# Substitutions in a nanobody against the toxin CcdB

The target is the toxin CcdB, from Alphaproteobacteria.

Target sequence: MAALDIHANPEPRTRGAMPYVIELQANLLSDLNTRLVAPLAPARLYKGAIPHLNPVIDIAGEPHVLLTHQMAALPARLFAAPPVANAEEHRYEIVAAVDFLVTGI

Starting nanobody: QVQLVESGGGSVQAGGSLRLSCAASGTTSNIHAMGWFRQAPGKEREGVAALFKGFDRTYYADSVKGRFTVSLDNAKNTVYLQMNSLKPEDTALYYCAAADGIVDPALFEEYVDYWGQGTQVTVSA

The two are predicted to dock like this:
């Protein structure tokens, strides 16, 4: 199952627009030296969310848009600090968004 | 509000270069996307190049890749378009465009909030 841990965005250049990233990689694959992540942007600032592809995730009481189509692989060492949240309550929507990205259905 | 003022257009022979500038003024703190569109007579407006600060990413139309470079001077709120190896088919009115907020790069034109008046580029054979 994917970890769905939410971390502060480790990239300073994009942190202002996308304050968080979410791990989409399965926990079984935690021995890999990379993590597949997607960014989260504040819903109040983001324009152009695509239905099913970009679900809304609450983080600390604020809605954020998951930018599923903007996935990146980052070095695992960037996620040593504890996560700030976890998106388990949105698991079904997140998995459906990844399925939609890959299959179009 | 935001005002966009283009400059640097003109006439040049094929193979030449021009540099367009677009200075943004007003309430620019939420501008995360800026770029260039062009429209030739009798044709639809098309995207040329854009810069998306929220994604640390640039975009170029296939027809201009390798010849045009978009860049930004944050201190001056000015976006530039360096146009090299110009061709007659690059002749068009070039518009600066900007959007408030975070815009998916694939949807930029749909969410442009501010347009410049345009600057003419004419490339003669």
């Amino acid at each position: 199952m994917a970890a769905l841990d939410i971390h502060a965005n480790p990239e300073p250049r994009t942190r202002g627009a996308m304050p968080y990233v979410i791990e989409l990689q399965a926990n079984l694959l935690s021995d890999l030296n990379t993590r597949l992540v997607a960014p989260l942007a504040p819903a109040r600032l983001y324009k152009g969310a695509i239905p099913h592809l970009n679900p809304v995730i609450d983080i600390a009481g604020e809605p954020h848009v998951l930018l599923t189509h903007q996935m990146a692989a980052l070095p695992a060492r960037l996620f040593a600090a504890p996560p700030v949240a976890n998106a388990e309550e949105h698991r079904y929507e997140i998995v459906a968004a990844v399925d939609f990205l890959v299959t179009g259905i | 509000q935001v005002q966009l003022v283009e400059s640097g257009g003109g006439s040049v022979q094929a193979g030449g270069s021009l540099r367009l500038s677009c200075a943004a003024s007003g309430t620019t703190s939420n501008i995360h996307a800026m770029g260039w569109f062009r429209q030739a007579p009798g044709k639809e407006r098309e995207g040329v190049a854009a810069l998306f600060k929220g994604f640390d990413r640039t975009y170029y139309a296939d027809s201009v890749k390798g010849r045009f470079t978009v860049s930004l001077d944050n201190a001056k709120n000015t976006v530039y378009l360096q146009m090299n190896s110009l061709k007659p088919e690059d002749t068009a009115l070039y518009y600066c465009a900007a959007a408030d907020g975070i815009v998916d790069p694939a949807l930029f034109e749909e969410y442009v909030d501010y347009w410049g008046q345009g600057t003419q580029v004419t490339v003669s054979a």

Every structure and every outcome here is computed, not measured, and any of them may be mistaken. Residues are numbered sequentially along each chain as shown.

## 1. N30D

The template is always the best design so far, at first the starting nanobody. N30 sits in CDR1. Does the N30D design bind CcdB more tightly or more loosely than the template?

Neither; it is predicted to bind about as well, and the template stays as it is. The binder's N30 has no steady contact with the target, and D30 finds none either. The substitution adds a negative charge, but with no partner in reach the charge probably has little to act on.

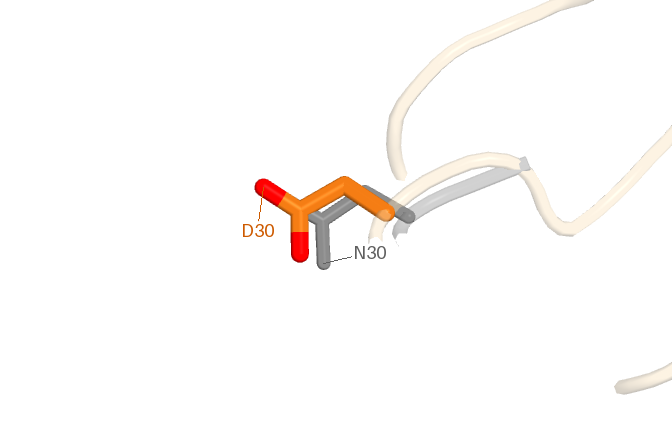
Close-up of N30D, with the old side chain in gray and the new one in orange; no target residue, which would be blue, is close enough to be drawn. Here and below, any dashes link polar atoms that lie close in one sampled model; the description keeps to bonds found in a majority of the models.

## 2. I102V/D113E

Both positions are in CDR3. Does the I102V/D113E design show enhanced affinity over the template?

No, its predicted affinity is diminished, and the template is kept. In the template, I102 packs against the target's A17, L45 and Y46, and its backbone hydrogen-bonds with the backbone of L45 and K47. D113 forms a salt bridge with the target's K47. The model of the new design is too uncertain to show what replaces these contacts. Valine is smaller than isoleucine and may fill the greasy patch less well, while glutamate keeps the charge on a longer side chain. The two were changed together, so the loss can't be assigned to either.

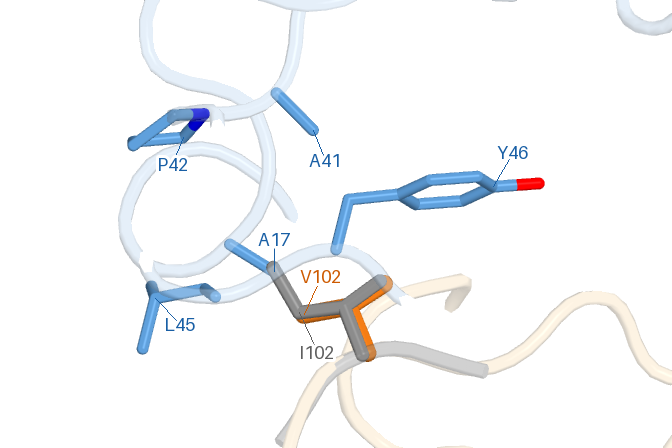
Close-up of I102V, with the target's A17, A41, P42, L45 and Y46.

## 3. A99V/D113P

A99 lies near the start of CDR3 and D113 near its end. Is the A99V/D113P design likely to gain or lose affinity for the target?

It is likely to lose affinity, and by a large margin in the prediction, so the template stands. A99 only grazes the target's K47, whereas D113 holds that same lysine through a salt bridge. Proline has no charge, so it can't keep the salt bridge, which is a plausible reason for the drop. No reliable arrangement emerges for the new side chains, and A99V was not tested apart from D113P here, so its own effect stays open.

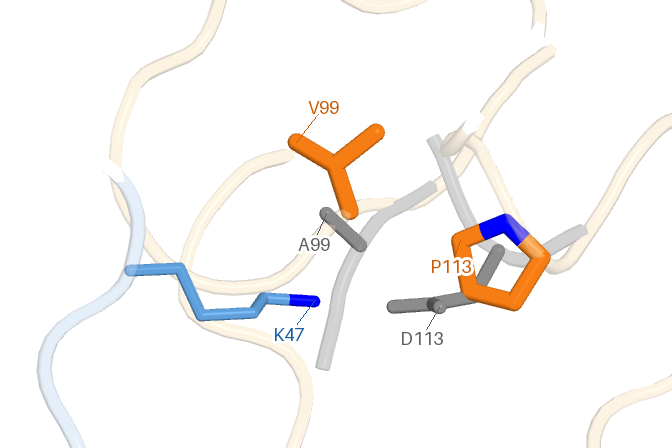
Close-up of D113P and A99V, laid onto the earlier design's pose, with the target's K47.

## 4. K53Q/A106G

K53 is in CDR2 and A106 is in CDR3. How does K53Q/A106G rate as a modification to the nanobody's binding?

Beneficial, most likely: the design is predicted to bind better, and it becomes the new template. The contacts don't explain why. Position 53 touches the target's R13 only lightly, before and after. Position 106 has no steady contact in either design, and L107 even loses its packing on the target's G48. One possibility is that trading lysine for neutral glutamine removes a positive charge near the positively charged R13. The share owed to A106G is unknown.

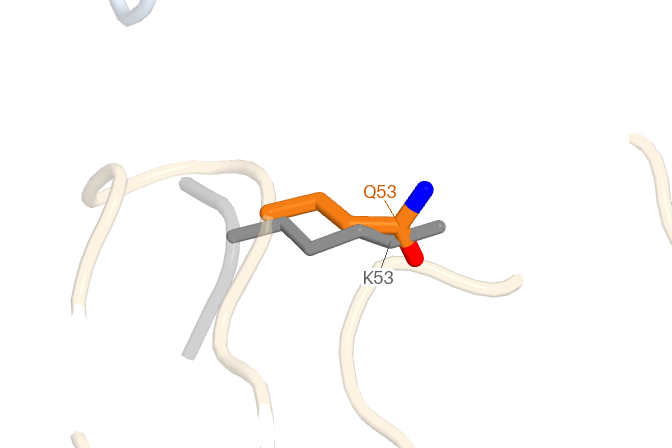
Close-up of K53Q; no target residue is close enough to be drawn.

## 5. I102N/Y111L

Both residues belong to CDR3, and the template now carries Q53 and G106. Up, down or flat: where does predicted binding go after I102N/Y111L?

Down, and far down. The template is unchanged. I102 packs on the target's A17, L45 and Y46 while its backbone bonds to L45 and K47; Y111 packs on K47 and G48. The new design gives no trustworthy picture of either replacement. Asparagine puts a polar group where the template has a hydrophobic one, and leucine takes away an aromatic ring. Either change could plausibly do harm, and this design doesn't separate them.

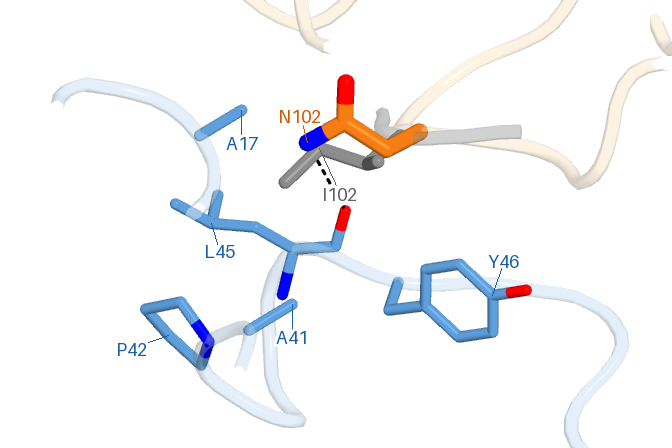
Close-up of I102N, with the target's A17, A41, P42, L45 and Y46.

## 6. Q53E/D56E

Both positions are in CDR2. With Q53E/D56E swapped in, does the nanobody hold onto the target any differently?

Yes, it is predicted to lose much of its hold, and the template remains. D56 packs on the target's R13 and forms a salt bridge with it, while Q53 just brushes the same arginine. Two glutamates offer R13 plenty of negative charge, yet the modelled interface becomes too unsure to read. Charge alone therefore seems not to be enough. The extra length of glutamate at 56 may not suit the site, though Q53E could share the blame.

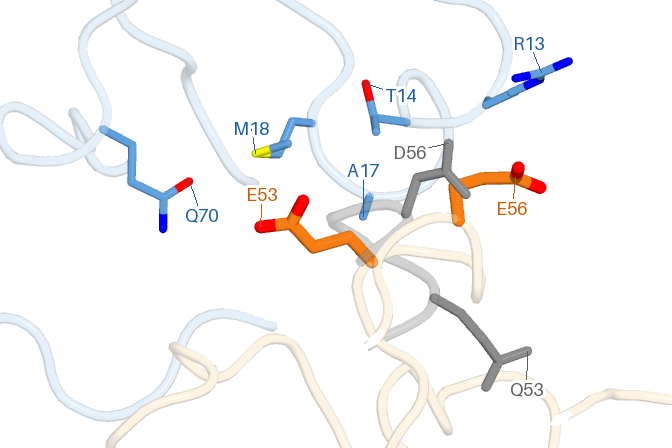
Close-up of D56E and Q53E, with the target's R13, T14, A17, M18 and Q70.

## 7. F55M/D100E

F55 is in CDR2 and D100 is in CDR3. Does the F55M/D100E design bind more tightly or more loosely than the template?

More loosely, by the prediction, so the template is retained. F55 packs on the target's M18, L67 and Q70. M55 keeps only light contact with T14, M18 and Q70. At position 100 the backbone hydrogen bond to the target's K47 survives the change to glutamate. The thinner contact at 55 is the visible difference, and a likely reason is that methionine lacks the broad, flat ring of phenylalanine. Since D100E came along with it, that reading is not proven.

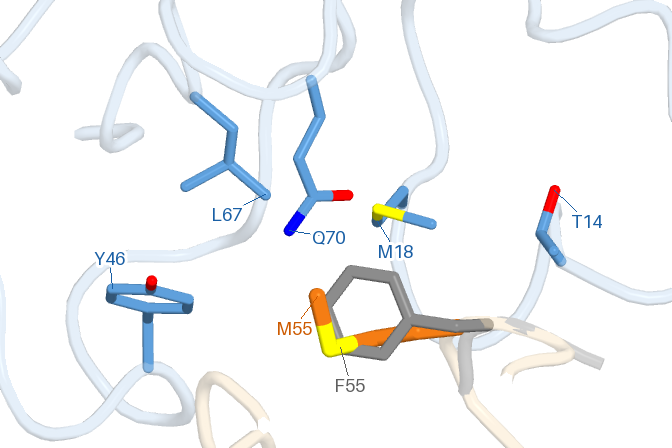
Close-up of F55M, with the target's T14, M18, Y46, L67 and Q70.

## 8. D56K/Y111F

D56 is in CDR2 and Y111 is in CDR3. Does the D56K/Y111F design show enhanced affinity over the template?

No, its affinity is predicted to be diminished, and the template carries on. K56 still packs on the target's R13, but the salt bridge made by D56 is gone, and two positive charges now sit side by side. That repulsion is a reasonable suspect. F111 keeps the packing on K47 and G48 that Y111 had, since it keeps the aromatic ring. It does lose the hydroxyl, so a small cost there can't be excluded.

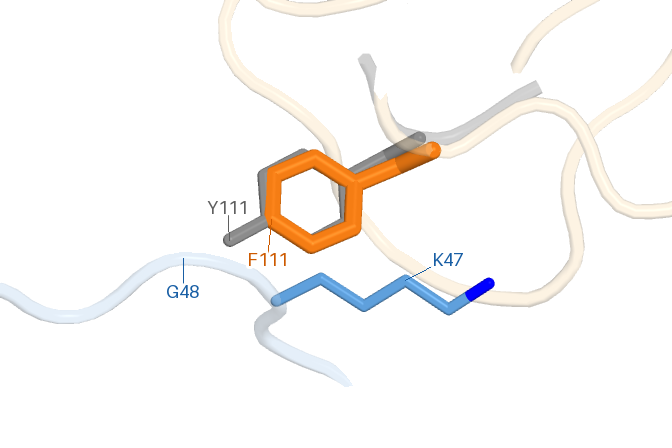
Close-up of Y111F, with the target's K47 and G48.

## 9. N30D

The CDR1 substitution returns, now on the template with Q53 and G106. Is the N30D design likely to gain or lose affinity?

Likely neither; predicted affinity holds about level, and the template is not replaced. This time the contacts do change. N30 packs on the target's L45, and D30 keeps that packing while adding a salt bridge with R44. The new pairing brings no predicted gain, perhaps because charged groups must give up water to meet, which can cancel much of the benefit.

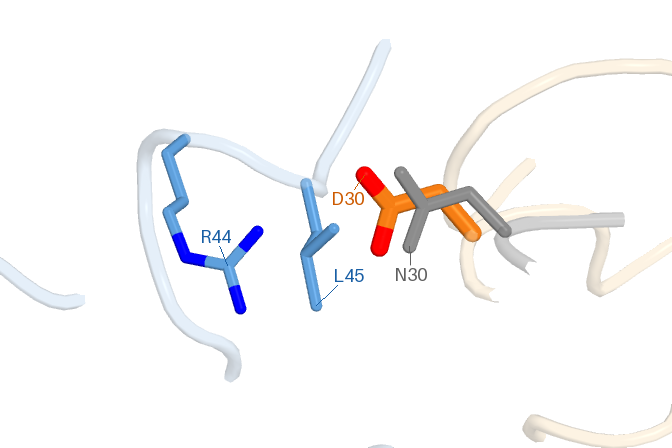
Close-up of N30D, with the target's R44 and L45.

## 10. D104F

D104 is in CDR3. How does D104F rate as a modification to the nanobody's binding?

Harmful, most likely, and severely so in the prediction. The template stays in place. D104 makes light contact with the target's Y46, H69 and Q70, all of which have side chains able to hydrogen-bond. Phenylalanine is bulky and can't return such bonds from its side chain, which probably makes it a poor match here. Where F104 ends up can't be read with any confidence.

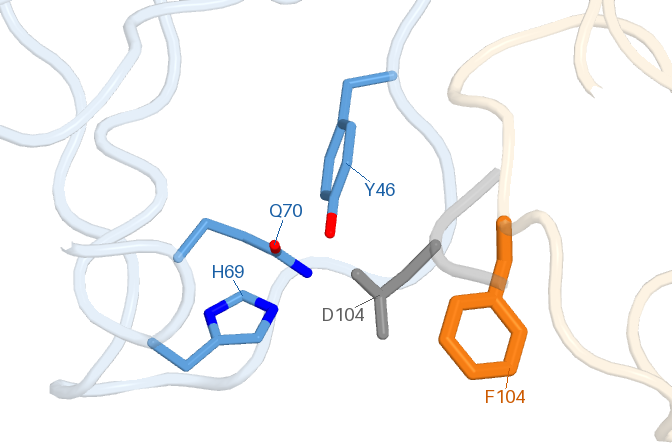
Close-up of D104F, laid onto the earlier design's pose, with the target's Y46, H69 and Q70.

## 11. I102T

This design changes position 102 in CDR3 and nothing else. Up, down or flat: where does predicted binding go after I102T?

Down, by a large amount, so the template is kept. I102 packs on the target's A17, L45 and Y46, with backbone hydrogen bonds to L45 and K47. Threonine is smaller and carries a hydroxyl, so it is probably a weak substitute in a hydrophobic contact. The model doesn't settle on a clear placement for T102. As a lone substitution, this one ties the predicted loss to position 102 itself.

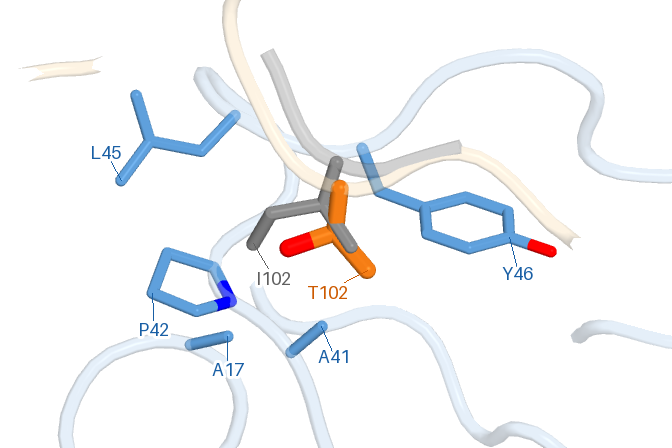
Close-up of I102T, with the target's A17, A41, P42, L45 and Y46.

## 12. Y111I

Y111, in CDR3, is also changed alone. With Y111I swapped in, does the nanobody hold onto the target any differently?

Yes, it is predicted to lose its hold badly, and the template is untouched. Y111 packs on the target's K47 and G48. Isoleucine is hydrophobic too, but it has no aromatic ring, and that is the likeliest reason for the drop. No dependable contacts can be given for I111. The F111 seen earlier, which keeps the ring, also keeps the packing.

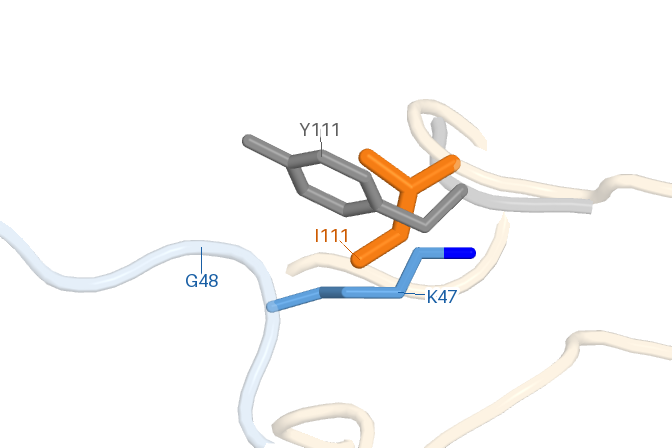
Close-up of Y111I, with the target's K47 and G48.

## 13. G101V/L107F

Both residues are in CDR3. Does the G101V/L107F design bind more tightly or more loosely than the template?

Far more loosely, according to the prediction, and the template is retained. Neither original residue does much at the interface: G101 lightly touches the target's L45, and L107 lightly touches G48. Both replacements are larger, so crowding is a fair guess, but the modelled complex is too doubtful to confirm it or to say which substitution matters more.

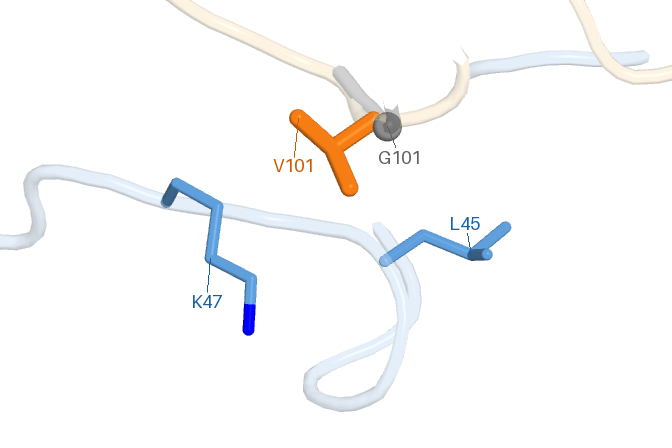
Close-up of G101V, with the target's L45 and K47.

## 14. N30D/I102L

N30 is in CDR1 and I102 is in CDR3. Does the N30D/I102L design show enhanced affinity over the template?

Yes, its predicted affinity is enhanced, and it becomes the new template. L102 keeps everything I102 had: packing on the target's A17, L45 and Y46, and backbone hydrogen bonds with L45 and K47. F55 gains packing on Y46. D30 has no steady contact here, whereas N30 packed on L45. N30D was flat both times it was tried alone, so I102L, or the pairing, is the likelier source of the gain. Leucine is as large and as hydrophobic as isoleucine but differently shaped, and may fit slightly differently.

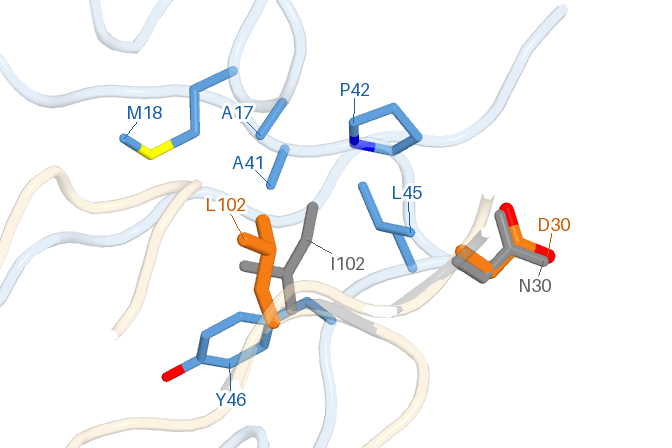
Close-up of I102L and N30D, with the target's A17, M18, A41, P42, L45 and Y46.

## 15. G101N

The template now has D30 and L102 as well. G101, in CDR3, is changed alone. Is the G101N design likely to gain or lose affinity?

It is likely to lose affinity, so the template stays. Counting contacts would suggest otherwise. G101 only skims the target's L45, while N101 packs on both L45 and K47, L107 regains packing on G48, and Y111 gains a backbone hydrogen bond to K47. Against that, D104 loses its hydrogen bond to Y46. This one loss may matter, but the contacts don't really explain the result.

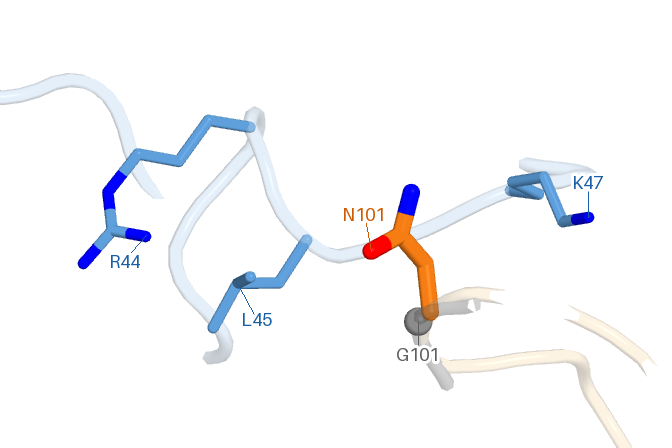
Close-up of G101N, with the target's R44, L45 and K47.

## 16. D56G

D56, in CDR2, is changed with nothing else altered. How does D56G rate as a modification to the nanobody's binding?

Harmful, most likely, and the template is kept. D56 packs on the target's R13 and forms a salt bridge with it. G56 has no side chain to do either, and is left with a backbone hydrogen bond to R13. Losing the negative charge opposite an arginine is the probable reason for the weaker predicted binding.

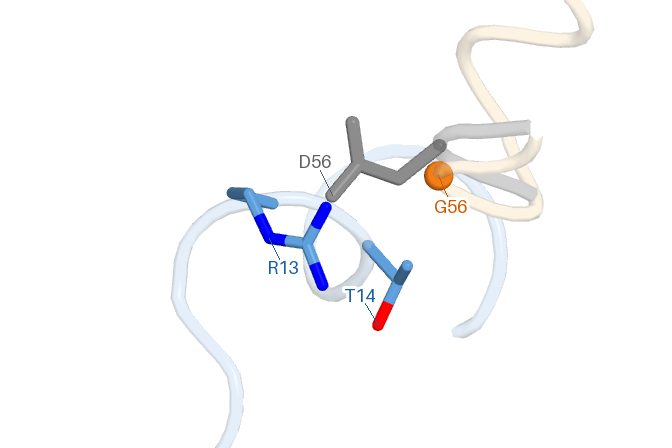
Close-up of D56G, with the target's R13 and T14.

## 17. L102I/Y111D

Both positions are in CDR3, and L102I restores the original residue. Up, down or flat: where does predicted binding go after L102I/Y111D?

Down, and steeply. The template is unchanged. L102 packs on the target's A17, L45 and Y46 with backbone bonds to L45 and K47, and Y111 packs on K47 and G48. The new contacts can't be read reliably. Isoleucine served at 102 in earlier templates, so Y111D, which swaps an aromatic ring for a small charged group, is the stronger suspect, though the pair was not split.

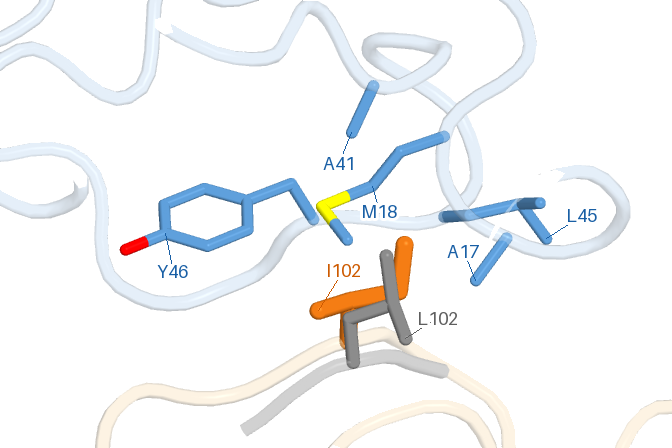
Close-up of L102I, with the target's A17, M18, A41, L45 and Y46.

## 18. A99V

A99V, seen earlier beside D113P, now stands alone in CDR3. With it swapped in, does the nanobody hold onto the target any differently?

Yes, it is predicted to hold on far better, and it becomes the template. A99 has no steady contact, while V99 packs on the target's K47, plausibly because its larger side chain can reach the lysine's carbon chain. Elsewhere, D30 gains a salt bridge with R44 and packing on L45, and F55 loses its packing on Y46. The result also suggests that D113P did the damage in the earlier pair, although the template was different then.

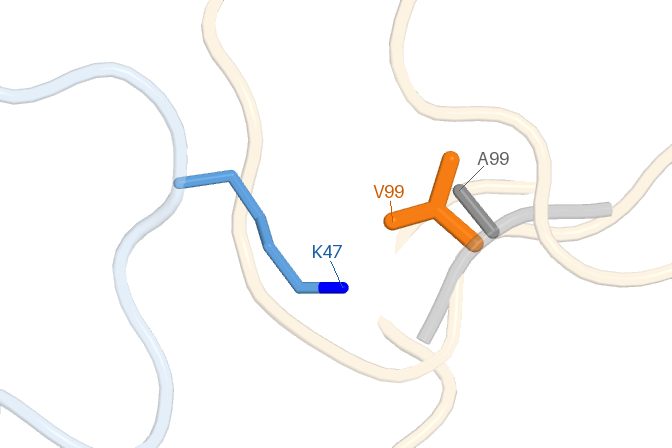
Close-up of A99V, with the target's K47.

## The best design

The best design overall is the last template, which carries N30D, K53Q, A99V, I102L and A106G. It is predicted to bind far better than the starting nanobody.

Final nanobody: QVQLVESGGGSVQAGGSLRLSCAASGTTSDIHAMGWFRQAPGKEREGVAALFQGFDRTYYADSVKGRFTVSLDNAKNTVYLQMNSLKPEDTALYYCAAVDGLVDPGLFEEYVDYWGQGTQVTVSA

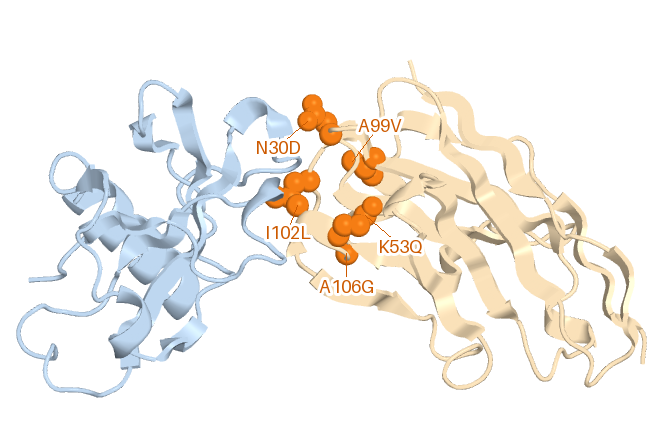
The whole final complex, with the target in pale blue, the binder in pale orange, and the side chains that differ from the start as orange spheres.

## What CcdB wants from a binder

The predictions favor a CDR3 that lays a hydrophobic residue against the target's A17, L45 and Y46. At position 102, leucine and isoleucine both serve. Threonine alone fails badly, and valine and asparagine appear only in designs that lose. Position 111 calls for an aromatic ring over K47 and G48: isoleucine alone is costly, and phenylalanine keeps the contact, though its design also carried D56K.

Charge should be matched to the target's basic residues. Aspartate at 56 suits R13, since glycine weakens predicted binding, and lysine and glutamate each feature in a losing pair. Aspartate at 113 pairs with K47, and both designs that change it lose, always with a second substitution present. Aspartate at 104 suits the polar group of Y46, H69 and Q70, where phenylalanine does not. Aspartate at 30 is tolerated and can reach R44, but shows no gain by itself.

A phenylalanine at 55 covers M18, L67 and Q70 better than methionine does, and valine at 99 adds useful packing on K47. Glycine at 101 is best left alone: asparagine lowers predicted binding despite extra contacts, and valine fell within a failed pair. The gain from K53Q/A106G is worth keeping as a pair, because its source is unclear. Above all, the predictions advise against polar residues at 102, non-aromatic ones at 111, and giving up the negative charge that faces R13.